# Designing a minibinder against a viral tail assembly chaperone

The target is a viral tail assembly chaperone, or possibly one domain of it, with this sequence: MAGVIDNVKAHFDSQEVKILDVPEWGDEEGPLKIYVKPLTLAESKRLYKMATNSDLEVMVNAIILKALDKDGKNLFTIADKPDFMHKADVGVISLVAADILGSIPSEDAEKF

Its binding site is largely helical, with nonpolar patches bordered by charged side chains and loops. The starting design is an 83-residue minibinder: SKKIEKYIQQLKELTKKFIKEQKARLKAIDNYPKNMRDKVGPEEYEDDLNFLIQRVVVAPKMFVYMYDYISRKLAEQIEKEAQ

The two are predicted to dock like this:
């Protein structure tokens, strides 16, 4: 028999998935589409704690952790981190990361 | 031109969003010590406070990067249309 915890999980799963269009990372078929589920409080804390001395590192970690394809699979892996850190436009990285990091629902933000 | 106006509008919207969000991040810090130290203990309290502070510190840096990128696009478009 499912318990009340299943109701909690159902509410979380019902929250809207964001779709981000990133033309700068697209191809002849159009902008890259990045799918992002709501950022949990635990995920947000981890992203900031994992970054040691660099605001760029917080942004890149957010992209690697949260950027999904349409099937819910990560678009990037930790192996891509050096290329993000050294061979990508920080302006574009910051646009994408800001949308990911700003996805915390207002209800969760108020729990602080 | 419409492209130039689009970039200018993007800068305006980015600035308004940043100000609104930064005020909220600062308010979360103001509220946190009042509500949480007695509940979570000193180690978790310090971790949570550091997290809230890091959000406040990182967000202006992200804003500057985004603003600079859009400003570069605006300048390029102005130069292109002047030819």
């Amino acid at each position: 028999m499912a318990g009340v915890i299943d109701n909690v999980k159902a509410h979380f799963d019902s929250q809207e998935v964001k779709i981000l269009d990133v033309p700068e990372w697209g191809d002849e078929e159009g902008p890259l589409k990045i799918y992002v589920k709501p950022l949990t409080l635990a995920e947000s804390k981890r992203l900031y704690k994992m970054a040691t001395n660099s605001d760029l590192e917080v942004m890149v970690n957010a992209i690697i952790l949260k950027a999904l394809d349409k099937d819910g699979k990560n678009l990037f892996t930790i192996a891509d981190k050096p290329d993000f850190m050294h061979k990508a436009d920080v302006g574009v990285i910051s646009l994408v990361a800001a949308d990911i990091l700003g996805s915390i629902p207002s209800e969760d933000a108020e729990k602080f | 031109s419409k492209k130039i106006e689009k970039y200018i509008q993007q800068l305006k919207e980015l600035t308004k969003k940043f100000i609104k969000e930064q005020k909220a991040r600062l308010k979360a810090i103001d509220n946190y010590p009042k509500n949480m130290r007695d509940k979570v203990g000193p180690e978790e309290y310090e971790d949570d406070l550091n997290f809230l502070i890091q959000r406040v510190v990182v967000a202006p840096k992200m804003f500057v990067y985004m603003y600079d990128y859009i400003s570069r696009k605006l300048a390029e478009q102005i130069e292109k249309e002047a030819q």

The binder's second helix makes most of the contacts. At one end, its Phe51 rests against target Leu41, Ser44, Lys45, Tyr48 and Phe112. Farther along, its Met62, Tyr65 and Met66 cover a patch around target Met59, Ser94 and Ala98, while its Tyr69 and Arg72 reach the target's acidic Glu24 and Asp89.

Every structure and binding outcome here comes from computation, and none from experiment. Each variant is made from the working design, the best so far, and its substitutions are kept only if computed binding goes up.

1. What does F51I+L52W do to the starting design? Computed binding goes down. Binder Ile51 still meets target Lys45 and Tyr48 but loses the ring's contacts with Leu41, Ser44 and Phe112. Binder Trp52, although larger than leucine, only grazes target Phe112. Thinner packing is the likely cause, and either substitution could be responsible.

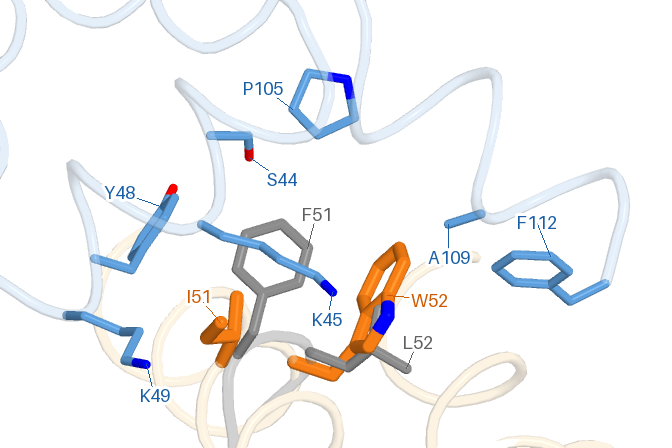
F51I+L52W near target Lys45, Tyr48 and Phe112, with old side chains in gray, new ones in orange and target residues in blue. Here and below, any dashes link polar atoms that lie close in one sampled model; the text goes by what most predictions agree on, which may be fewer bonds.

2. How does D48N+F51Y+M66Q fare? Computed binding stays about level. The hydroxyl of binder Tyr51 adds a hydrogen bond to target Ser44, though the ring leaves Phe112. Binder Asn48 trades a salt bridge with target Lys45 for a hydrogen bond, and binder Gln66 loses target Ala98. The gain and the losses may cancel.

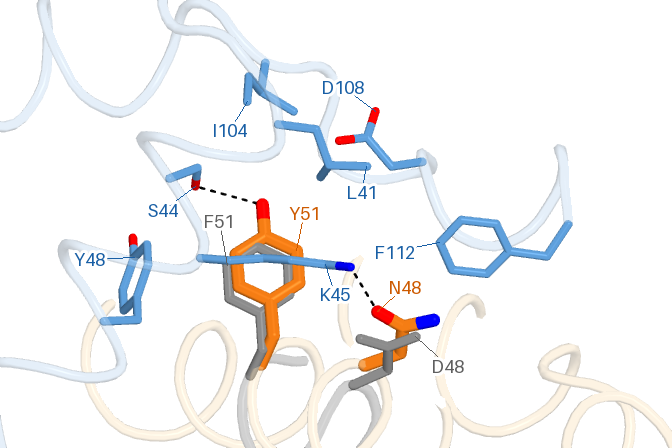
F51Y and D48N beside target Leu41, Ser44, Lys45 and Tyr48.

3. What follows from adding two positive charges with V58K+M66R? Computed binding goes down sharply. Binder Lys58 forms a salt bridge with target Asp55, and binder Arg66 keeps methionine's partners, but the binder shifts and its Tyr65 leaves target Ser94. Burying a charge strips away its water, a cost that the new salt bridge may not repay.

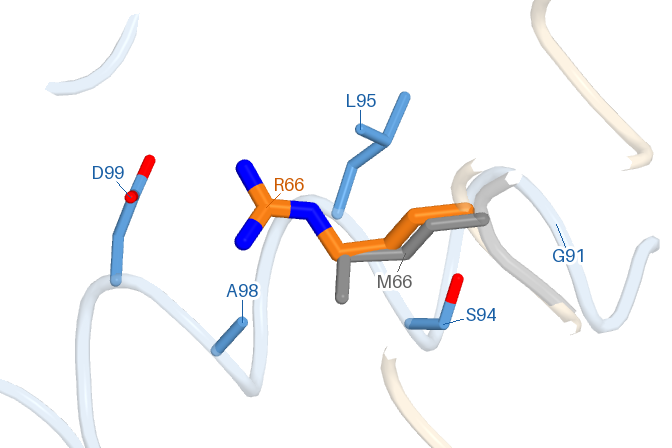
M66R with target Ser94, Leu95 and Ala98.

4. What about the aromatic set L52F+R55W+K61Y? It sends computed binding down. Binder Phe52 touches target Phe112 as leucine did. However, binder Trp55 leaves target Tyr48 for Ile104 and Ala109, and binder Tyr61 has no lasting partner where lysine lay against target Asp55. Removing positive charge near that aspartate may contribute.

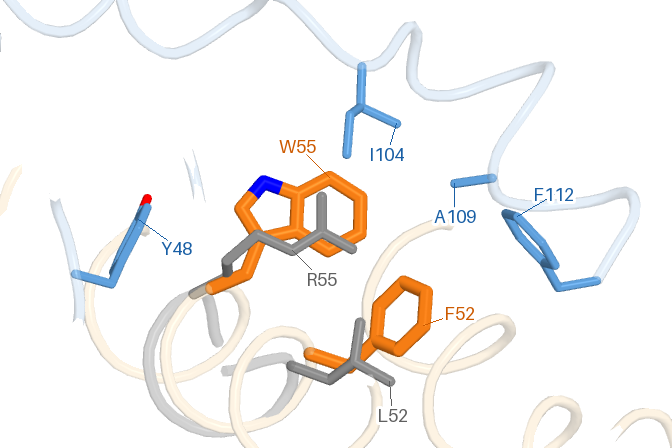
R55W and L52F among target Tyr48, Ile104, Ala109 and Phe112.

5. Which way does F51Y+M66A move the prediction? Computed binding goes up, and this variant becomes the working design. Binder Tyr51 again hydrogen-bonds to target Ser44, keeping Leu41, Lys45 and Tyr48 while losing Phe112. Binder Ala66 still touches target Ser94 and Leu95, without methionine's reach to Ala98 or the backbone hydrogen bond to Ser94. Elsewhere, binder Met62 gains target Ala97 and binder Glu21 gains target Gly102. Compared with variant 2, keeping binder Asp48 or having alanine instead of glutamine at 66 seems to matter.

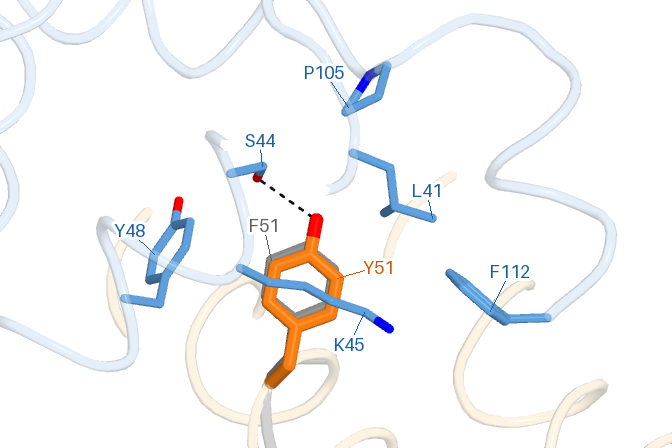
F51Y surrounded by target Leu41, Ser44, Lys45 and Tyr48.

6. How does the new working design respond to A24Y+M62E? Computed binding goes far down, and the binder can no longer be placed reliably on the target. Its Met62 had nestled among target Met59, Ala97, Ala98 and Leu101, where a carboxylate would find no compensating charge. That is a plausible cause, though a bulky tyrosine at binder position 24, near target Ile104, could also interfere.

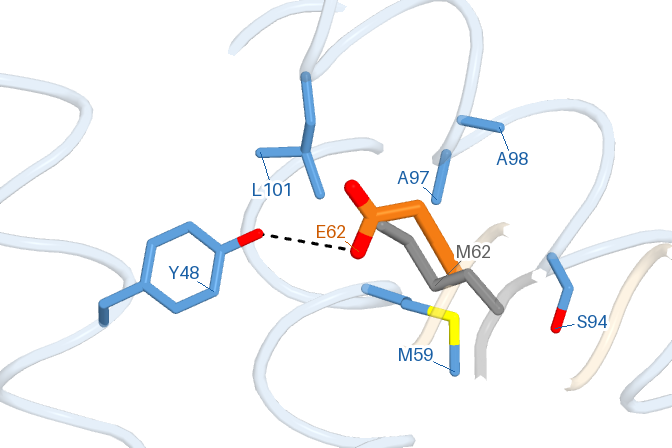
M62E with target Met59, Ala97, Ala98 and Leu101.

7. What is the effect of E21K+Q54R+A66Q? Computed binding goes down. Binder Arg54 gains a salt bridge to target Asp55 and a hydrogen bond to the target's Ala51 backbone, but loses glutamine's packing on Tyr48. Binder Gln66 adds a backbone hydrogen bond to target Ser94. Meanwhile, binder Lys21 scarcely reaches target Gly102, and binder Lys17 and Met62 lose target Asp99 and Ala97, respectively. These scattered losses may outweigh the new bonds.

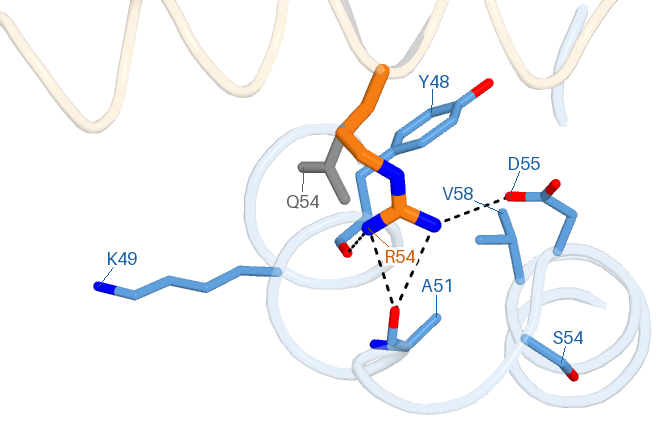
Q54R near target Tyr48, Ala51 and Asp55.

8. Where does A28P+N35S+R55Y lead? Computed binding hardly moves. Binder Tyr55 exchanges target Tyr48 for Ser103 and Ile104, hydrogen-bonding to the latter's backbone, and binder Pro28 adds target Ala109. Binder Ser35 drops asparagine's faint contacts, and binder Ile70 leaves target Leu95. The new contacts seem worth about as much as the old.

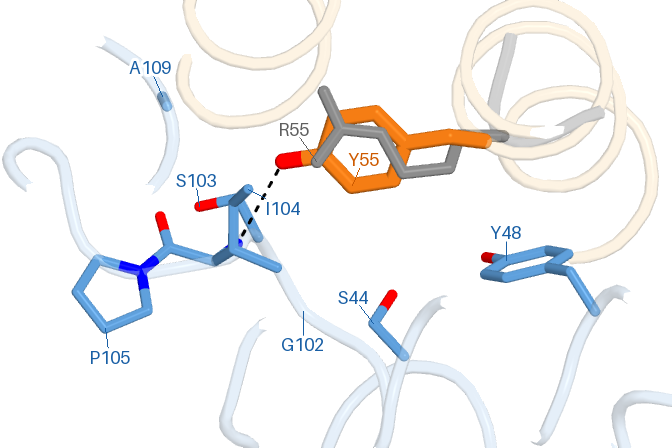
R55Y alongside target Tyr48, Ser103 and Ile104.

9. What happens with A28M+Y69R? Computed binding moves down. Binder Met28 adds target Ile104, and binder Arg69 forms salt bridges with target Glu24 and Asp89. Yet tyrosine's packing on target Leu95 disappears, as does the bridge from binder Arg72 to target Asp89. The two arginines may compete for one partner, leaving little to offset the missing ring.

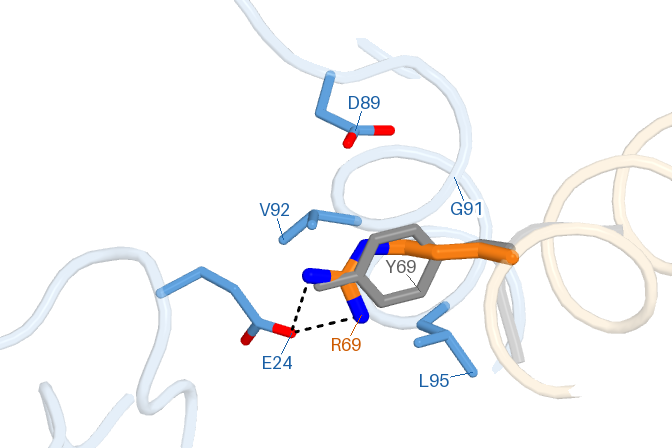
Y69R with target Glu24, Asp89 and Leu95.

10. How does Q54R+R55Q+A66M compare? Computed binding is essentially unchanged. Binder Arg54 pairs with target Asp55, binder Gln55 stays on target Tyr48, and binder Met66 recovers target Ala98. On the binder's first helix, though, Lys17 loses its salt bridge to target Asp99 and Glu21 leaves target Gly102, perhaps balancing the gains.

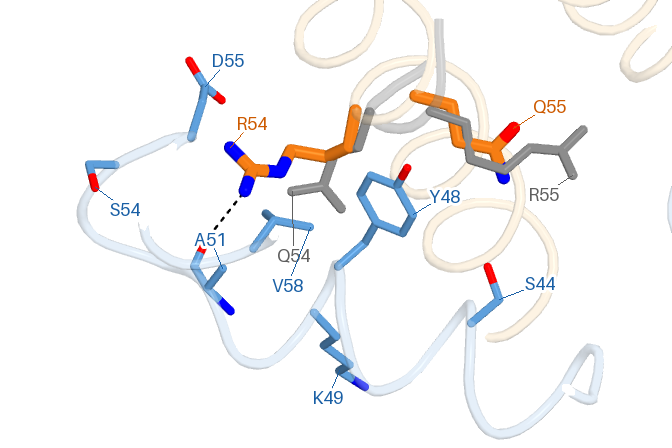
Q54R and R55Q beside target Tyr48, Ala51 and Asp55.

11. What comes of T15V+M36G+Q54R? Computed binding goes up, and all three substitutions join the working design. Like the glutamine before it, binder Arg54 rests on target Tyr48 and hydrogen-bonds to its backbone. It also bonds to the backbones of target Ala51 and Ser54 and forms a salt bridge with Asp55, a network suited to arginine's several donors. Binder positions 15 and 36 have no lasting target contact, but they may help indirectly, since earlier variants with Q54R bring no gain.

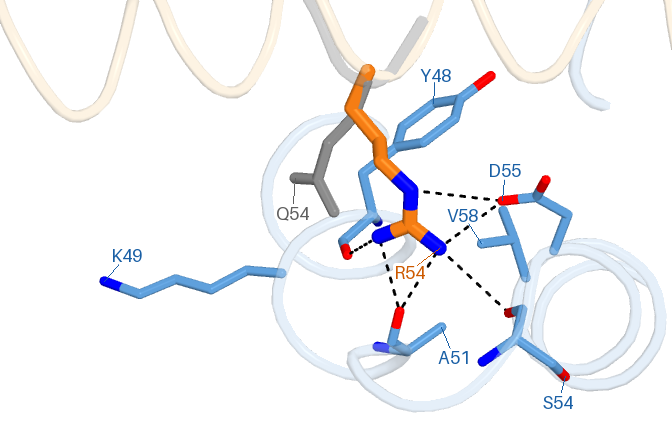
Q54R among target Tyr48, Ala51, Ser54 and Asp55.

12. What does G36Q+Y45F+A66M bring? It takes computed binding down. Binder Gln36 reaches target Phe112, binder Met66 adds target Ala98, and binder position 45 remains off the interface. Against this, binder Leu14, Lys17 and Glu21 lose target Leu95, Asp99 and Gly102, respectively. A less engaged first helix, or the loss of a flexible loop glycine, could explain the drop.

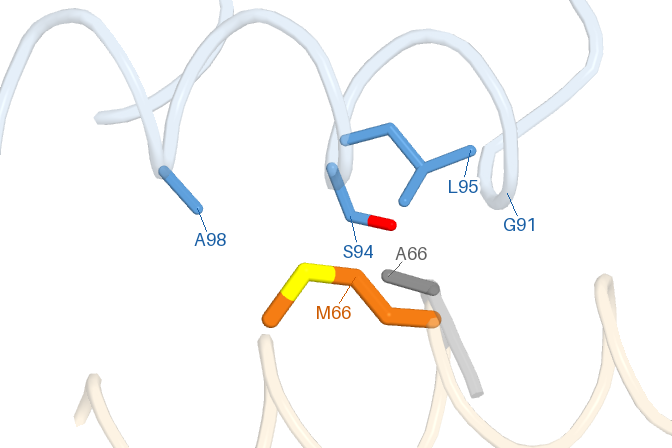
A66M near target Ser94, Leu95 and Ala98.

13. How does N31Q+A66V turn out? Computed binding goes down steeply. Binder Gln31 loses only a faint touch on target Phe112, and binder Val66 meets target Ser94 and Leu95 as alanine did. However, the binder settles differently and sheds the same first-helix contacts as in variant 12. Valine branches close to the backbone and may fit poorly between these helices.

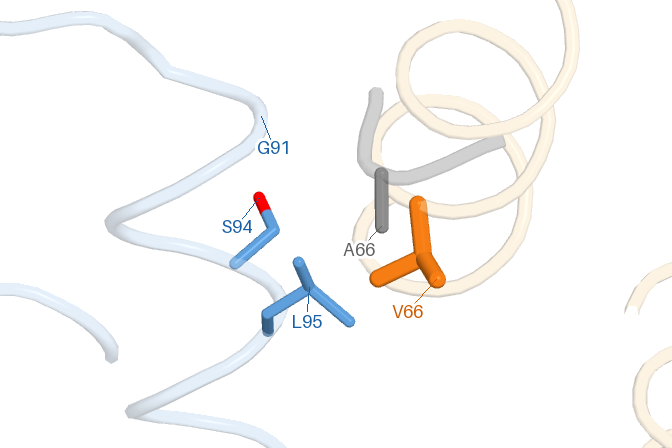
A66V with target Gly91, Ser94 and Leu95.

14. What is the result of R25D+D48Y+L52W? Computed binding goes down. Binder Tyr48 gives up aspartate's salt bridges to target Lys45 and Lys111 and merely brushes the surface. Binder Trp52 moves from target Phe112 to Ala109, while binder Asp25 loses arginine's marginal contacts. Lost charge pairing probably contributes, and tryptophan at 52 again fails to reproduce leucine's packing.

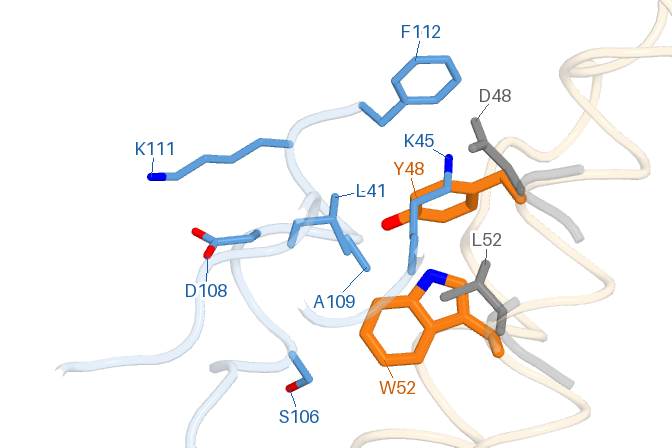
D48Y and L52W near target Lys45, Ala109, Lys111 and Phe112.

15. Which way does P33T+P60G+A66M go? Computed binding goes up, so these substitutions are carried forward. Binder Met66 extends to target Ala98, binder Tyr65 regains target Ser94, and binder Val58 meets the target's own Val58, although some first-helix packing is lost. Binder positions 33 and 60 make no lasting target contact. Replacing their prolines may relieve helical strain, which could explain why A66M accompanies a gain here but not in variants 10 and 12.

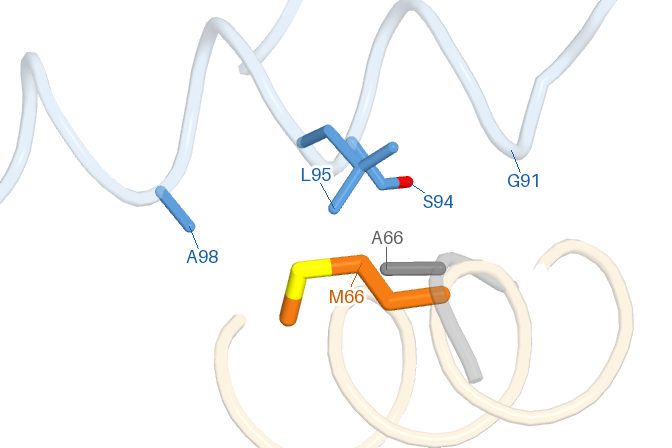
A66M beside target Gly91, Ser94, Leu95 and Ala98.

16. What does A24Q+R54K do? Computed binding holds roughly steady. Binder Lys54 keeps the hydrogen bonds to the backbones of target Tyr48 and Ala51 but loses target Ser54 and Asp55. In possible compensation, binder Gln24 reaches target Ile104, and binder Glu44 and Asp48 form salt bridges with target Lys111.

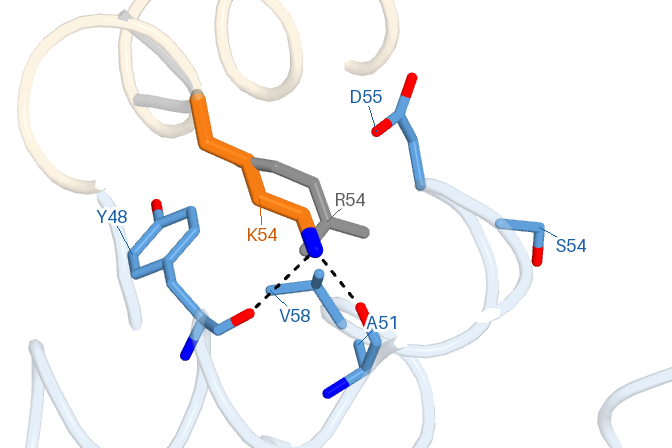
R54K with target Tyr48, Ala51, Ser54 and Asp55.

17. How does R54Y+Y69V fare? Computed binding goes down by a wide margin. Binder Tyr54 cannot form the salt bridge with target Asp55 and keeps only the backbone hydrogen bond to target Ser54. Binder Val69 retains target Gly91 and Leu95 but loses Glu24, Asp89 and Val92. Weakening two separate anchors at once probably accounts for the size of the fall.

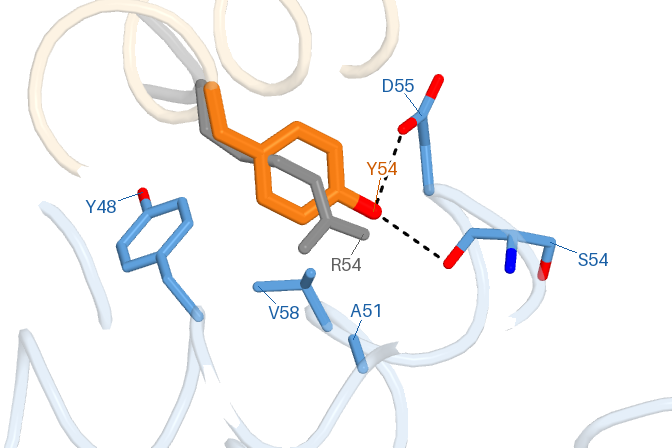
R54Y near target Tyr48, Ser54, Asp55 and Val58.

The best design overall is variant 15, whose computed binding is far above that of the start and whose interface is predicted with confidence. It carries T15V+P33T+M36G+F51Y+Q54R+P60G, with position 66 back at its original methionine: SKKIEKYIQQLKELVKKFIKEQKARLKAIDNYTKNGRDKVGPEEYEDDLNYLIRRVVVAGKMFVYMYDYISRKLAEQIEKEAQ

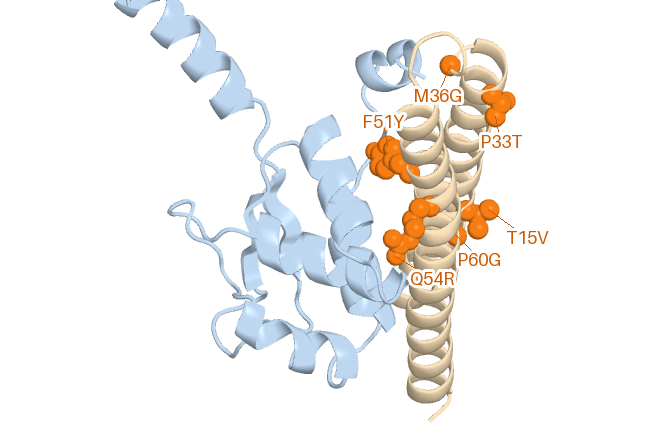
The final complex, with the target in pale blue, the binder in pale orange and side chains that differ from the start as orange spheres.

Because substitutions always come in groups, the preference at any one position is an inference. The predictions favor a long binder helix with a nonpolar middle, where Val58, Met62, Tyr65 and Met66 cover the surface around target Met59, Leu95 and Ala98. Alanine also serves at binder position 66, depending on the rest of the sequence.

On either side, they favor rings that both pack and hydrogen-bond: binder Tyr51 against target Ser44, and binder Tyr69 against target Glu24. Matched charges complete the interface, with binder Asp48 facing target Lys45, binder Arg54 and Lys61 facing target Asp55, and binder Arg72 facing target Asp89. Lysine at 54 is tolerated alongside A24Q.

The predictions argue against charges at binder positions 58, 62 and 66, valine at 66, tryptophan at 52, and giving up the rings at 51 or 69. They favor new salt bridges mainly when the packing along the second helix stays intact.